# Side-chain replacements in a minibinder against a Halobacteriales PD(D/E)XK endonuclease domain-containing protein

Target sequence: METHRKGDLTEAIVIAELTKREVPVSIPFGDNERYDIVVETPRGGLLRTQIKTGWLNDGTIRVKGHSQHTNSTGNTDKLYDSADVDYFIAYCHELETMYWINEDGFDSSIRLRVEEPKQVKSSINWAGEYEFDASWPPG

Starting minibinder: SEEERRALERLERRIEEFERRVPPAPPGDPEVVIVVKALYEDGRFGKGIPVRTMPESQARELEEELRKKGYIVVVVPLEPQ

Modelled complex:
């Protein structure tokens, strides 16, 4: 599947899976916002959420965040992107699983480990802890 | 944008037209969620994503019709796996 079509498919799948779980979803209309959807928590909180395809490789799922080169200061677009998104939902097509990831938990990307590492590592983001059903709702 | 609005309105009209003519579902037909991504006139996908719950047989017929027109369509059962 072509990469741009895969991203569109990812969005449709995530919205269907959220609807199945009765999570209210709003889609911004006619807007240039950096988030894809707004999801409502059971307590009525509204969370600006961006949907990403998680890429499975070598026992991890990689999710790319919003890190951009900006103008001379390097801060305006990056800060603007951070201020516009509260969470990511990543969907891994190979594992048919979606993940709920706090935006401020990483800069450019995050790797969610699904297989034991070959070497001992001091810091591991285990995918099971980020699965939507394990981590939703926040707080 | 105006392009996004037109894409969503076109998709909603197609779904509504289908709903007016679709035969009744057989008894016991389970319900599913169907999600369709709106399509711009140039073939790129828009942000509008109408969501419906309908009997599976009707959803599969709608899916076939919309896929022929180039839409991305996702159908999921309501029962969790």

All structures and binding outcomes described here were predicted by computation, and none came from an assay.

## Step 1: V74R

Against the reference (the best design so far, here the starting one), the V74R variant lost heavily on predicted affinity. Binder V74, on strand 3, had rested against the target's helical residues A12 and I13. With arginine there, the binder could not be placed on the target with confidence. A long, charged side chain was probably too much to fit against this small nonpolar patch, and V74 stayed.

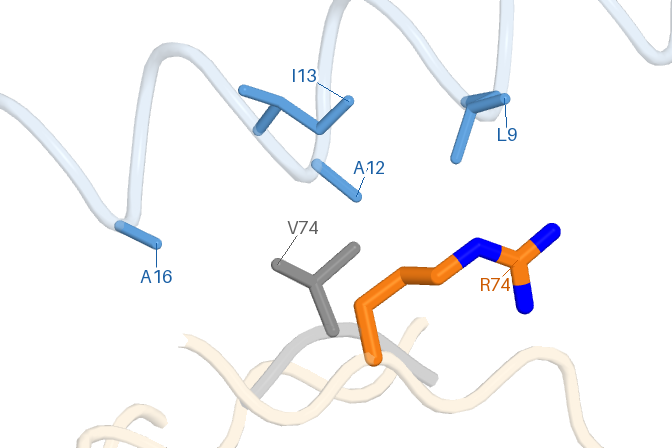
Binder replacement V74R, with the old side chain in gray, the new one in orange and target residues L9, A12, I13 and A16 in blue. Dashes in these pictures mark polar contacts in a single prediction; the text goes by what most predictions agree on, which may be fewer bonds.

## Step 2: V22A

The V22A variant was predicted to bind the target better. Position 22 lay in a binder loop, where neither valine nor alanine made lasting contact with the target, so the contacts did not explain the gain. The replacement was carried forward in the new reference.

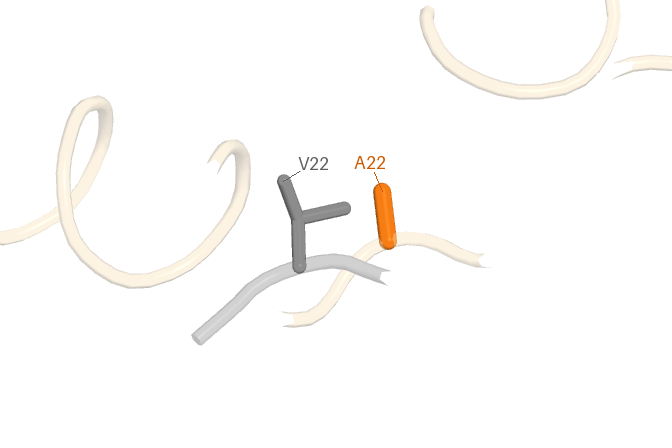
Binder replacement V22A, with no target residue near enough to draw.

## Step 3: K47I

Variant K47I was classed as lowering computed affinity. The binder's loop residue K47 had only grazed target G30, whereas isoleucine settled against both G30 and D31. Closer contact was therefore no guarantee of a better design. This target loop offered backbone and an acidic side chain, which plausibly suited a flexible, positive lysine better than a branched hydrocarbon. The reference kept K47.

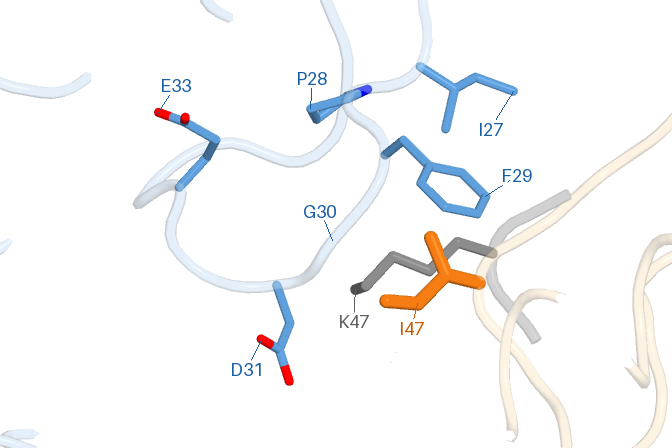
Binder replacement K47I beside target residues I27 through D31 and E33.

## Step 4: V35L

The V35L variant was compared with the reference, and its predicted binding was judged far worse. Binder V35, on strand 1, had sat against target A12 and A16, and leucine left no reliable model of the complex. Alanines let a partner come very close to a helix, so even one extra carbon may have held the binder's strand too far away. The replacement was dropped.

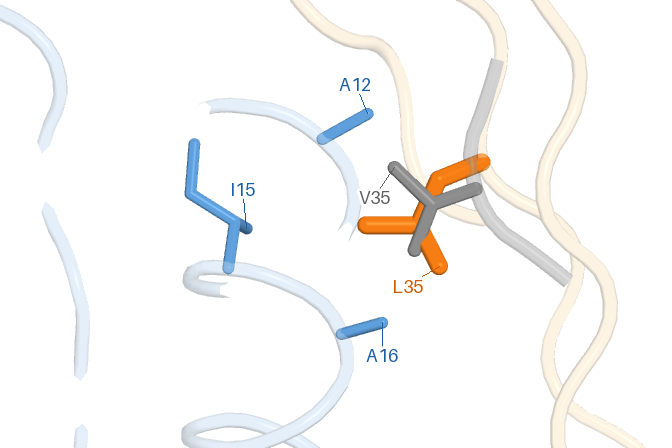
Binder replacement V35L facing target A12, I15 and A16.

## Step 5: E4I

For predicted binding to the target, E4I was detrimental. In the reference, E4 on binder helix 1 had no consistent target partner, while isoleucine reached target F29 and G30. Other contacts shifted too: binder K37 met target A12, binder Y40 hydrogen-bonded to target D31, and binder K47 formed a salt bridge with target D36. Meanwhile, binder I49 lost its packing against target I15.

One reading is that the binder leaned toward the target's loop at the expense of more valuable nonpolar contact on the helix. E4 was retained.

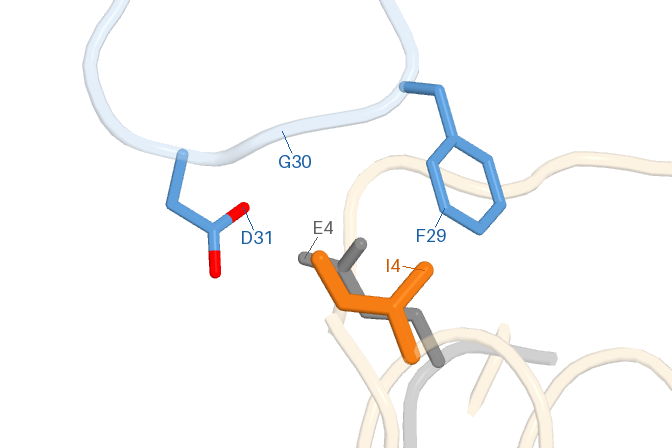
Binder replacement E4I near target F29, G30 and D31.

## Step 6: V35A

Set against the reference, the V35A variant won on predicted affinity. Valine on binder strand 1 had touched target A12 and A16, and alanine kept only the contact with A16. Taken with the leucine result, this suggested a cramped site where a smaller side chain let the surrounding residues seat more comfortably. V35A joined V22A in the reference.

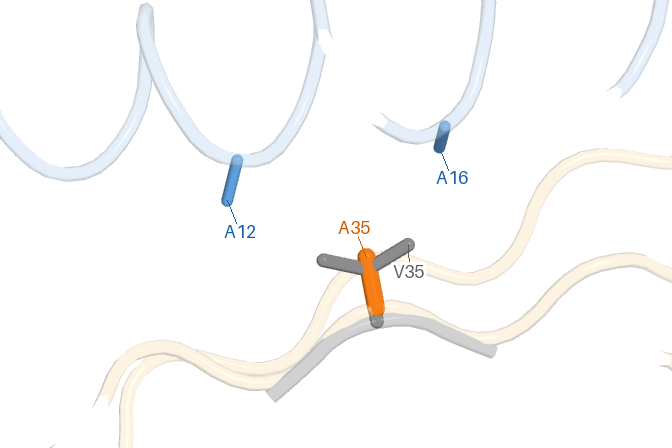
Binder replacement V35A opposite target A12 and A16.

## Step 7: L78F

The L78F variant was expected to bind the target about as well as the reference. Binder L78, in a loop, had just brushed target K20, and phenylalanine lay more fully against it. An aromatic ring can rest along the hydrocarbon part of a lysine, but this contact may have been too peripheral to matter. L78 stayed.

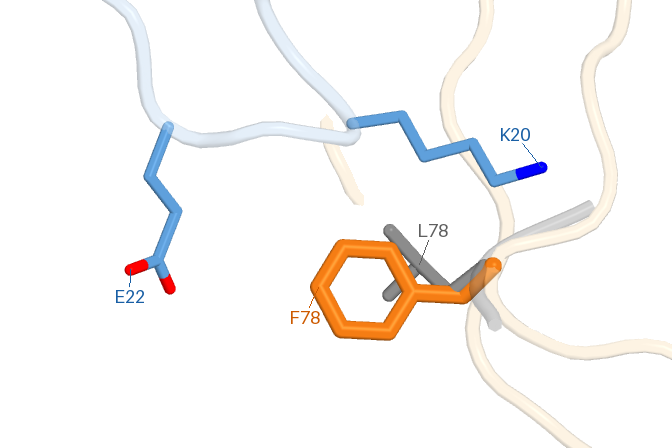
Binder replacement L78F alongside target K20 and E22.

## Step 8: V32A

Variant V32A came out as affinity-enhancing in the predictions. Although position 32 belonged to binder strand 1, neither side chain engaged the target in any sustained way. An indirect effect on the strand was possible, but the contacts offered no explanation. The reference now carried V22A, V32A and V35A.

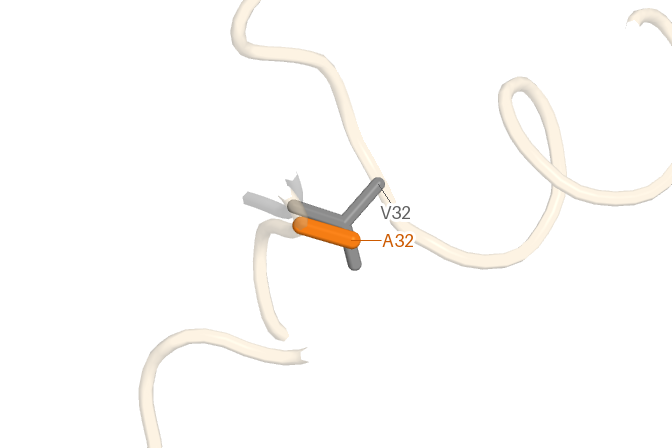
Binder replacement V32A, with no target residue within drawing range.

## Step 9: V76N

When V76N was weighed against the reference, its modelled binding was much worse. Binder V76, on strand 3, had nestled against target A16, E17 and K20. Asparagine exchanged that packing for a hydrogen bond to E17, and binder V33 also lost touch with target K20.

Valine probably suited this site because even glutamate and lysine have nonpolar stems. An amide must give up water to enter an interface, and the new hydrogen bond apparently did not repay that cost or the lost packing. V76 was kept.

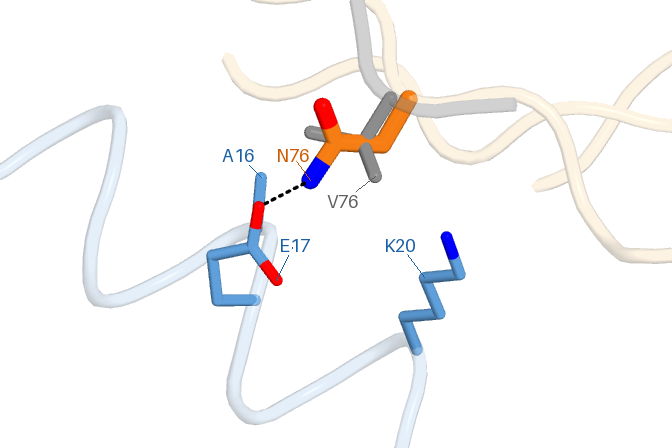
Binder replacement V76N among target A16, E17 and K20.

## Step 10: K47I

Tried on the updated reference, K47I was strongly detrimental to predicted binding. By now, the lysine in this binder loop was hydrogen-bonded to the backbone of target G30. The isoleucine side chain could make no such bond and only skimmed target I27, P28 and G30. Losing a defined polar contact may explain why the penalty was larger than in step 3. Lysine again remained.

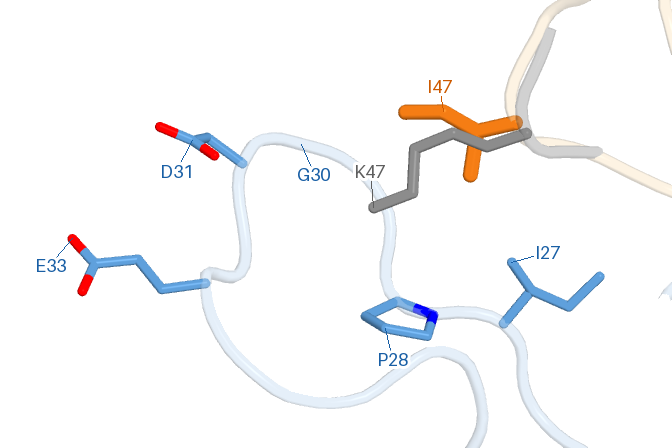
Binder replacement K47I with target I27, P28, G30, D31 and E33.

## Step 11: V51Q

The V51Q variant lost to the reference by a wide margin on computed affinity. Binder V51, on strand 2, had leaned on target T19. Glutamine kept that contact, added a hydrogen bond to T19 and reached target I15, but binder V33 parted from target K20. The longer, polar side chain probably disturbed the neighboring fit and was costly to bury, so the added contacts were misleading. V51 was retained.

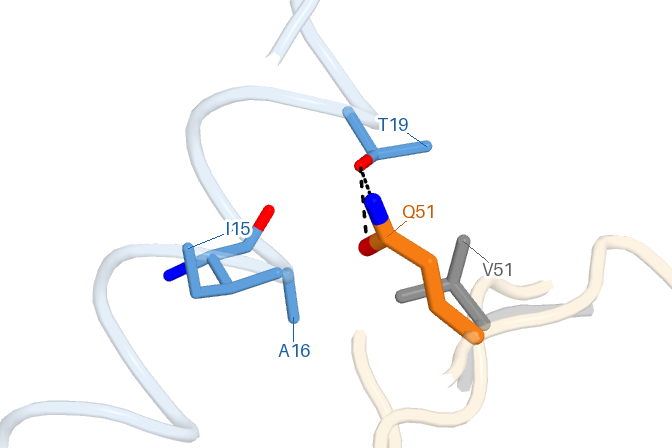
Binder replacement V51Q next to target I15, A16 and T19.

## Step 12: F45E

The F45E variant was predicted to bind the target far worse. The ring of F45, in a binder loop, had lain against target D8, and the glutamate variant gave no dependable bound arrangement. The replacement both removed a broad packing surface and put a negative charge where it would face an aspartate. Either could have been responsible, and the reference kept F45.

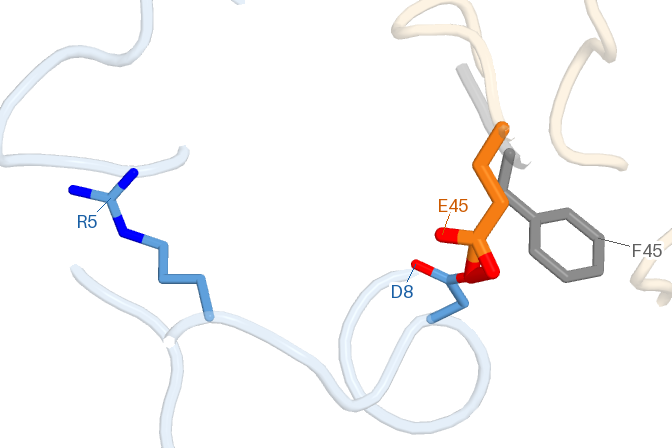
Binder replacement F45E near target R5 and D8.

## Step 13: V74Y

Variant V74Y was rated as sharply lowering predicted affinity. Where valine on binder strand 3 had fitted against target A12 and I13, tyrosine left the binder's placement uncertain. Tyrosine is uncharged, so its resemblance to arginine in outcome pointed to bulk as the likely shared problem. The replacement was discarded.

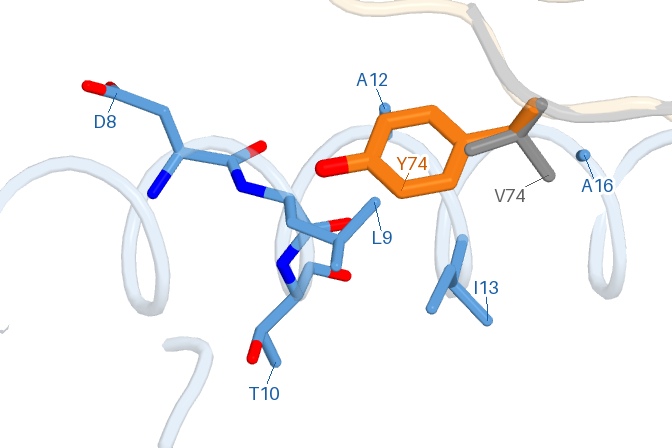
Binder replacement V74Y, laid onto the earlier design's pose, with target D8, L9, T10, A12, I13 and A16.

## Step 14: I72A

The I72A variant was assessed against the reference, and its computed binding was judged much poorer. Binder I72, in a loop, had covered target D8 and L9, and with alanine no convincing complex emerged. A methyl group was presumably too short to reach the target's leucine. The benefit of trimming position 35 thus did not extend to this site, and I72 stayed.

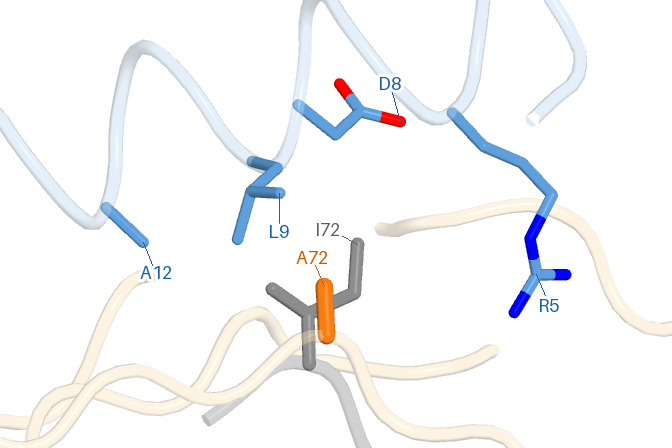
Binder replacement I72A facing target R5, D8, L9 and A12.

## Step 15: V74L

For modelled binding, V74L was severely detrimental. The packing of binder V74 against target A12 and I13 gave way to a complex with no trustworthy orientation. Leucine is nonpolar like valine, so hydrophobicity alone was evidently not enough. All three replacements here were larger than valine and lacked its strand-friendly beta branching, which suggested a need for that compact shape. V74 remained.

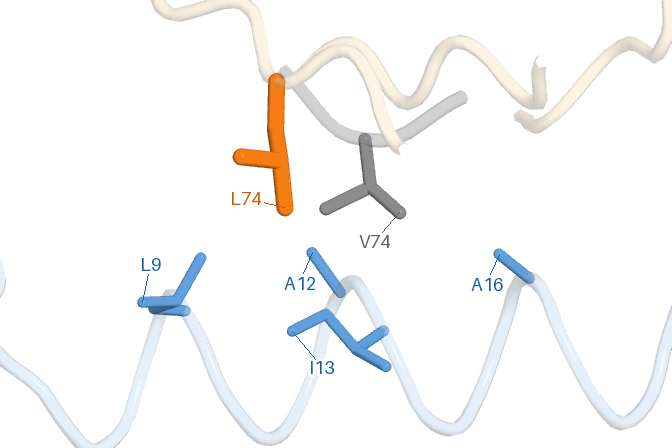
Binder replacement V74L opposite target L9, A12, I13 and A16.

## Step 16: K37I

Against the reference, the K37I variant lost badly on expected affinity. Binder K37, in a loop, had lain along target D8 and E11 and formed salt bridges with both. The isoleucine variant could not be positioned reliably. Those acids sat about a helical turn apart, and lysine's reach and positive charge probably let it pair with both in a way no hydrocarbon could. K37 was kept.

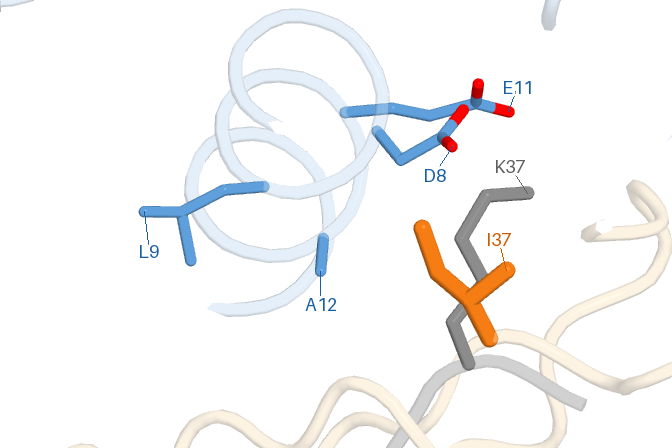
Binder replacement K37I beside target D8, L9, E11 and A12.

## Step 17: V33I

In the predictions, the V33I variant bound the target about as well as the reference. On binder strand 1, valine and isoleucine both contacted target A16, T19 and K20. This site seemed to have room for an extra carbon on a nonpolar, beta-branched side chain, without rewarding it. The reference kept V33.

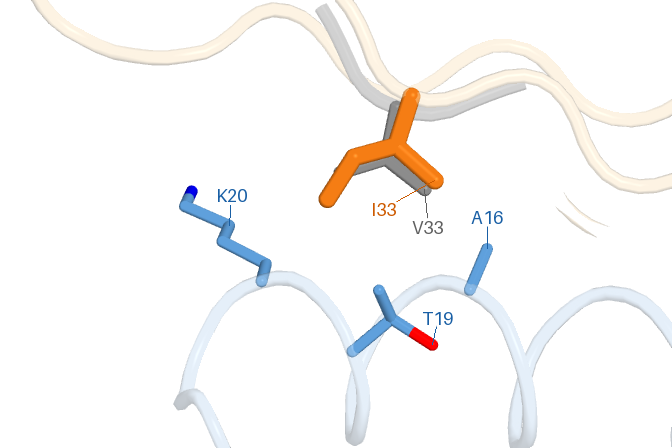
Binder replacement V33I with target A16, T19 and K20.

## Step 18: L78K

Variant L78K was classed as preserving predicted affinity. In this reference, the binder's loop residue L78 rested on target K20, while lysine made only glancing contact with target K20 and E22. With aliphatic, aromatic and charged side chains all faring alike, position 78 probably contributed little. L78 was left in place.

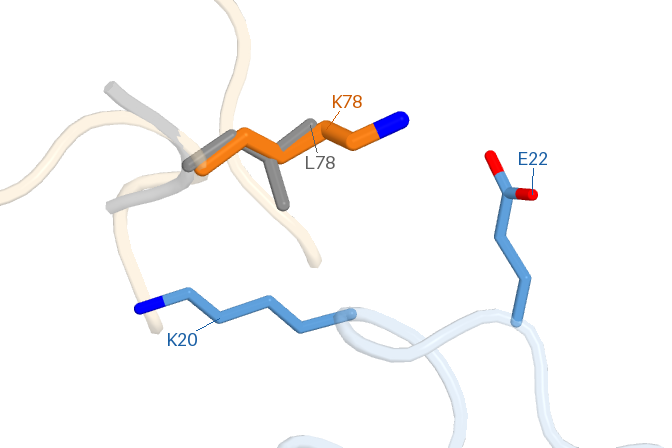
Binder replacement L78K near target K20 and E22.

## The best design

The best design combined V22A, V32A and V35A, and its predicted binding was far better than that of the start. Its interface was modelled with confidence, and of the three new alanines only A35 made steady contact with the target.

Final minibinder: SEEERRALERLERRIEEFERRAPPAPPGDPEAVIAVKALYEDGRFGKGIPVRTMPESQARELEEELRKKGYIVVVVPLEPQ

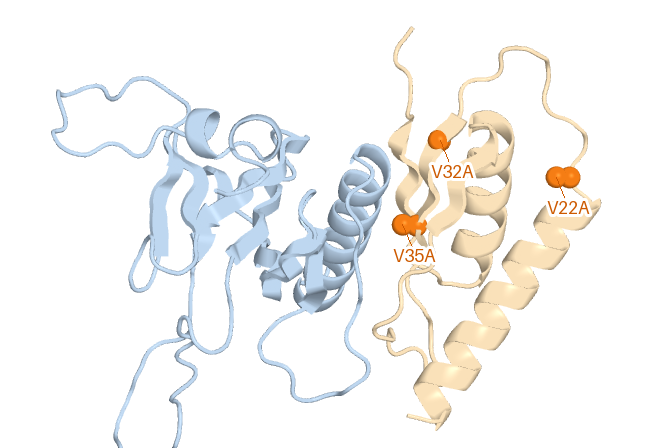
The whole final complex, with the target in pale blue, the binder in pale orange and the side chains that differ from the start as orange spheres.

## What this target wants from a binder

The predictions favored compact, nonpolar side chains on the binder's strands, set against the target's helical surface from A12 to K20. That meant alanine at binder position 35, valine at 51, 74 and 76, and valine or isoleucine at 33. Binder I49 added packing against target E11, A12, I15 and I27, although it was never varied.

Around that core, they favored large hydrophobic residues in the binder's loops, with F45 on target D8 and I72 on target D8 and L9. Lysine was preferred at binder position 37, pairing with target D8 and E11, and at 47, reaching the backbone of target G30. Binder position 78 was tolerant, and alanines at 22 and 32 helped for reasons the contacts did not reveal.

On the binder, the predictions argued against extra bulk at 35 or 74, polar amides at 51 or 76, an acid at 45, trimming 72 to alanine, and isoleucine in place of the charged residues at 4, 37 or 47. They favored keeping the close nonpolar fit on the target's helix over gaining new contacts at its expense.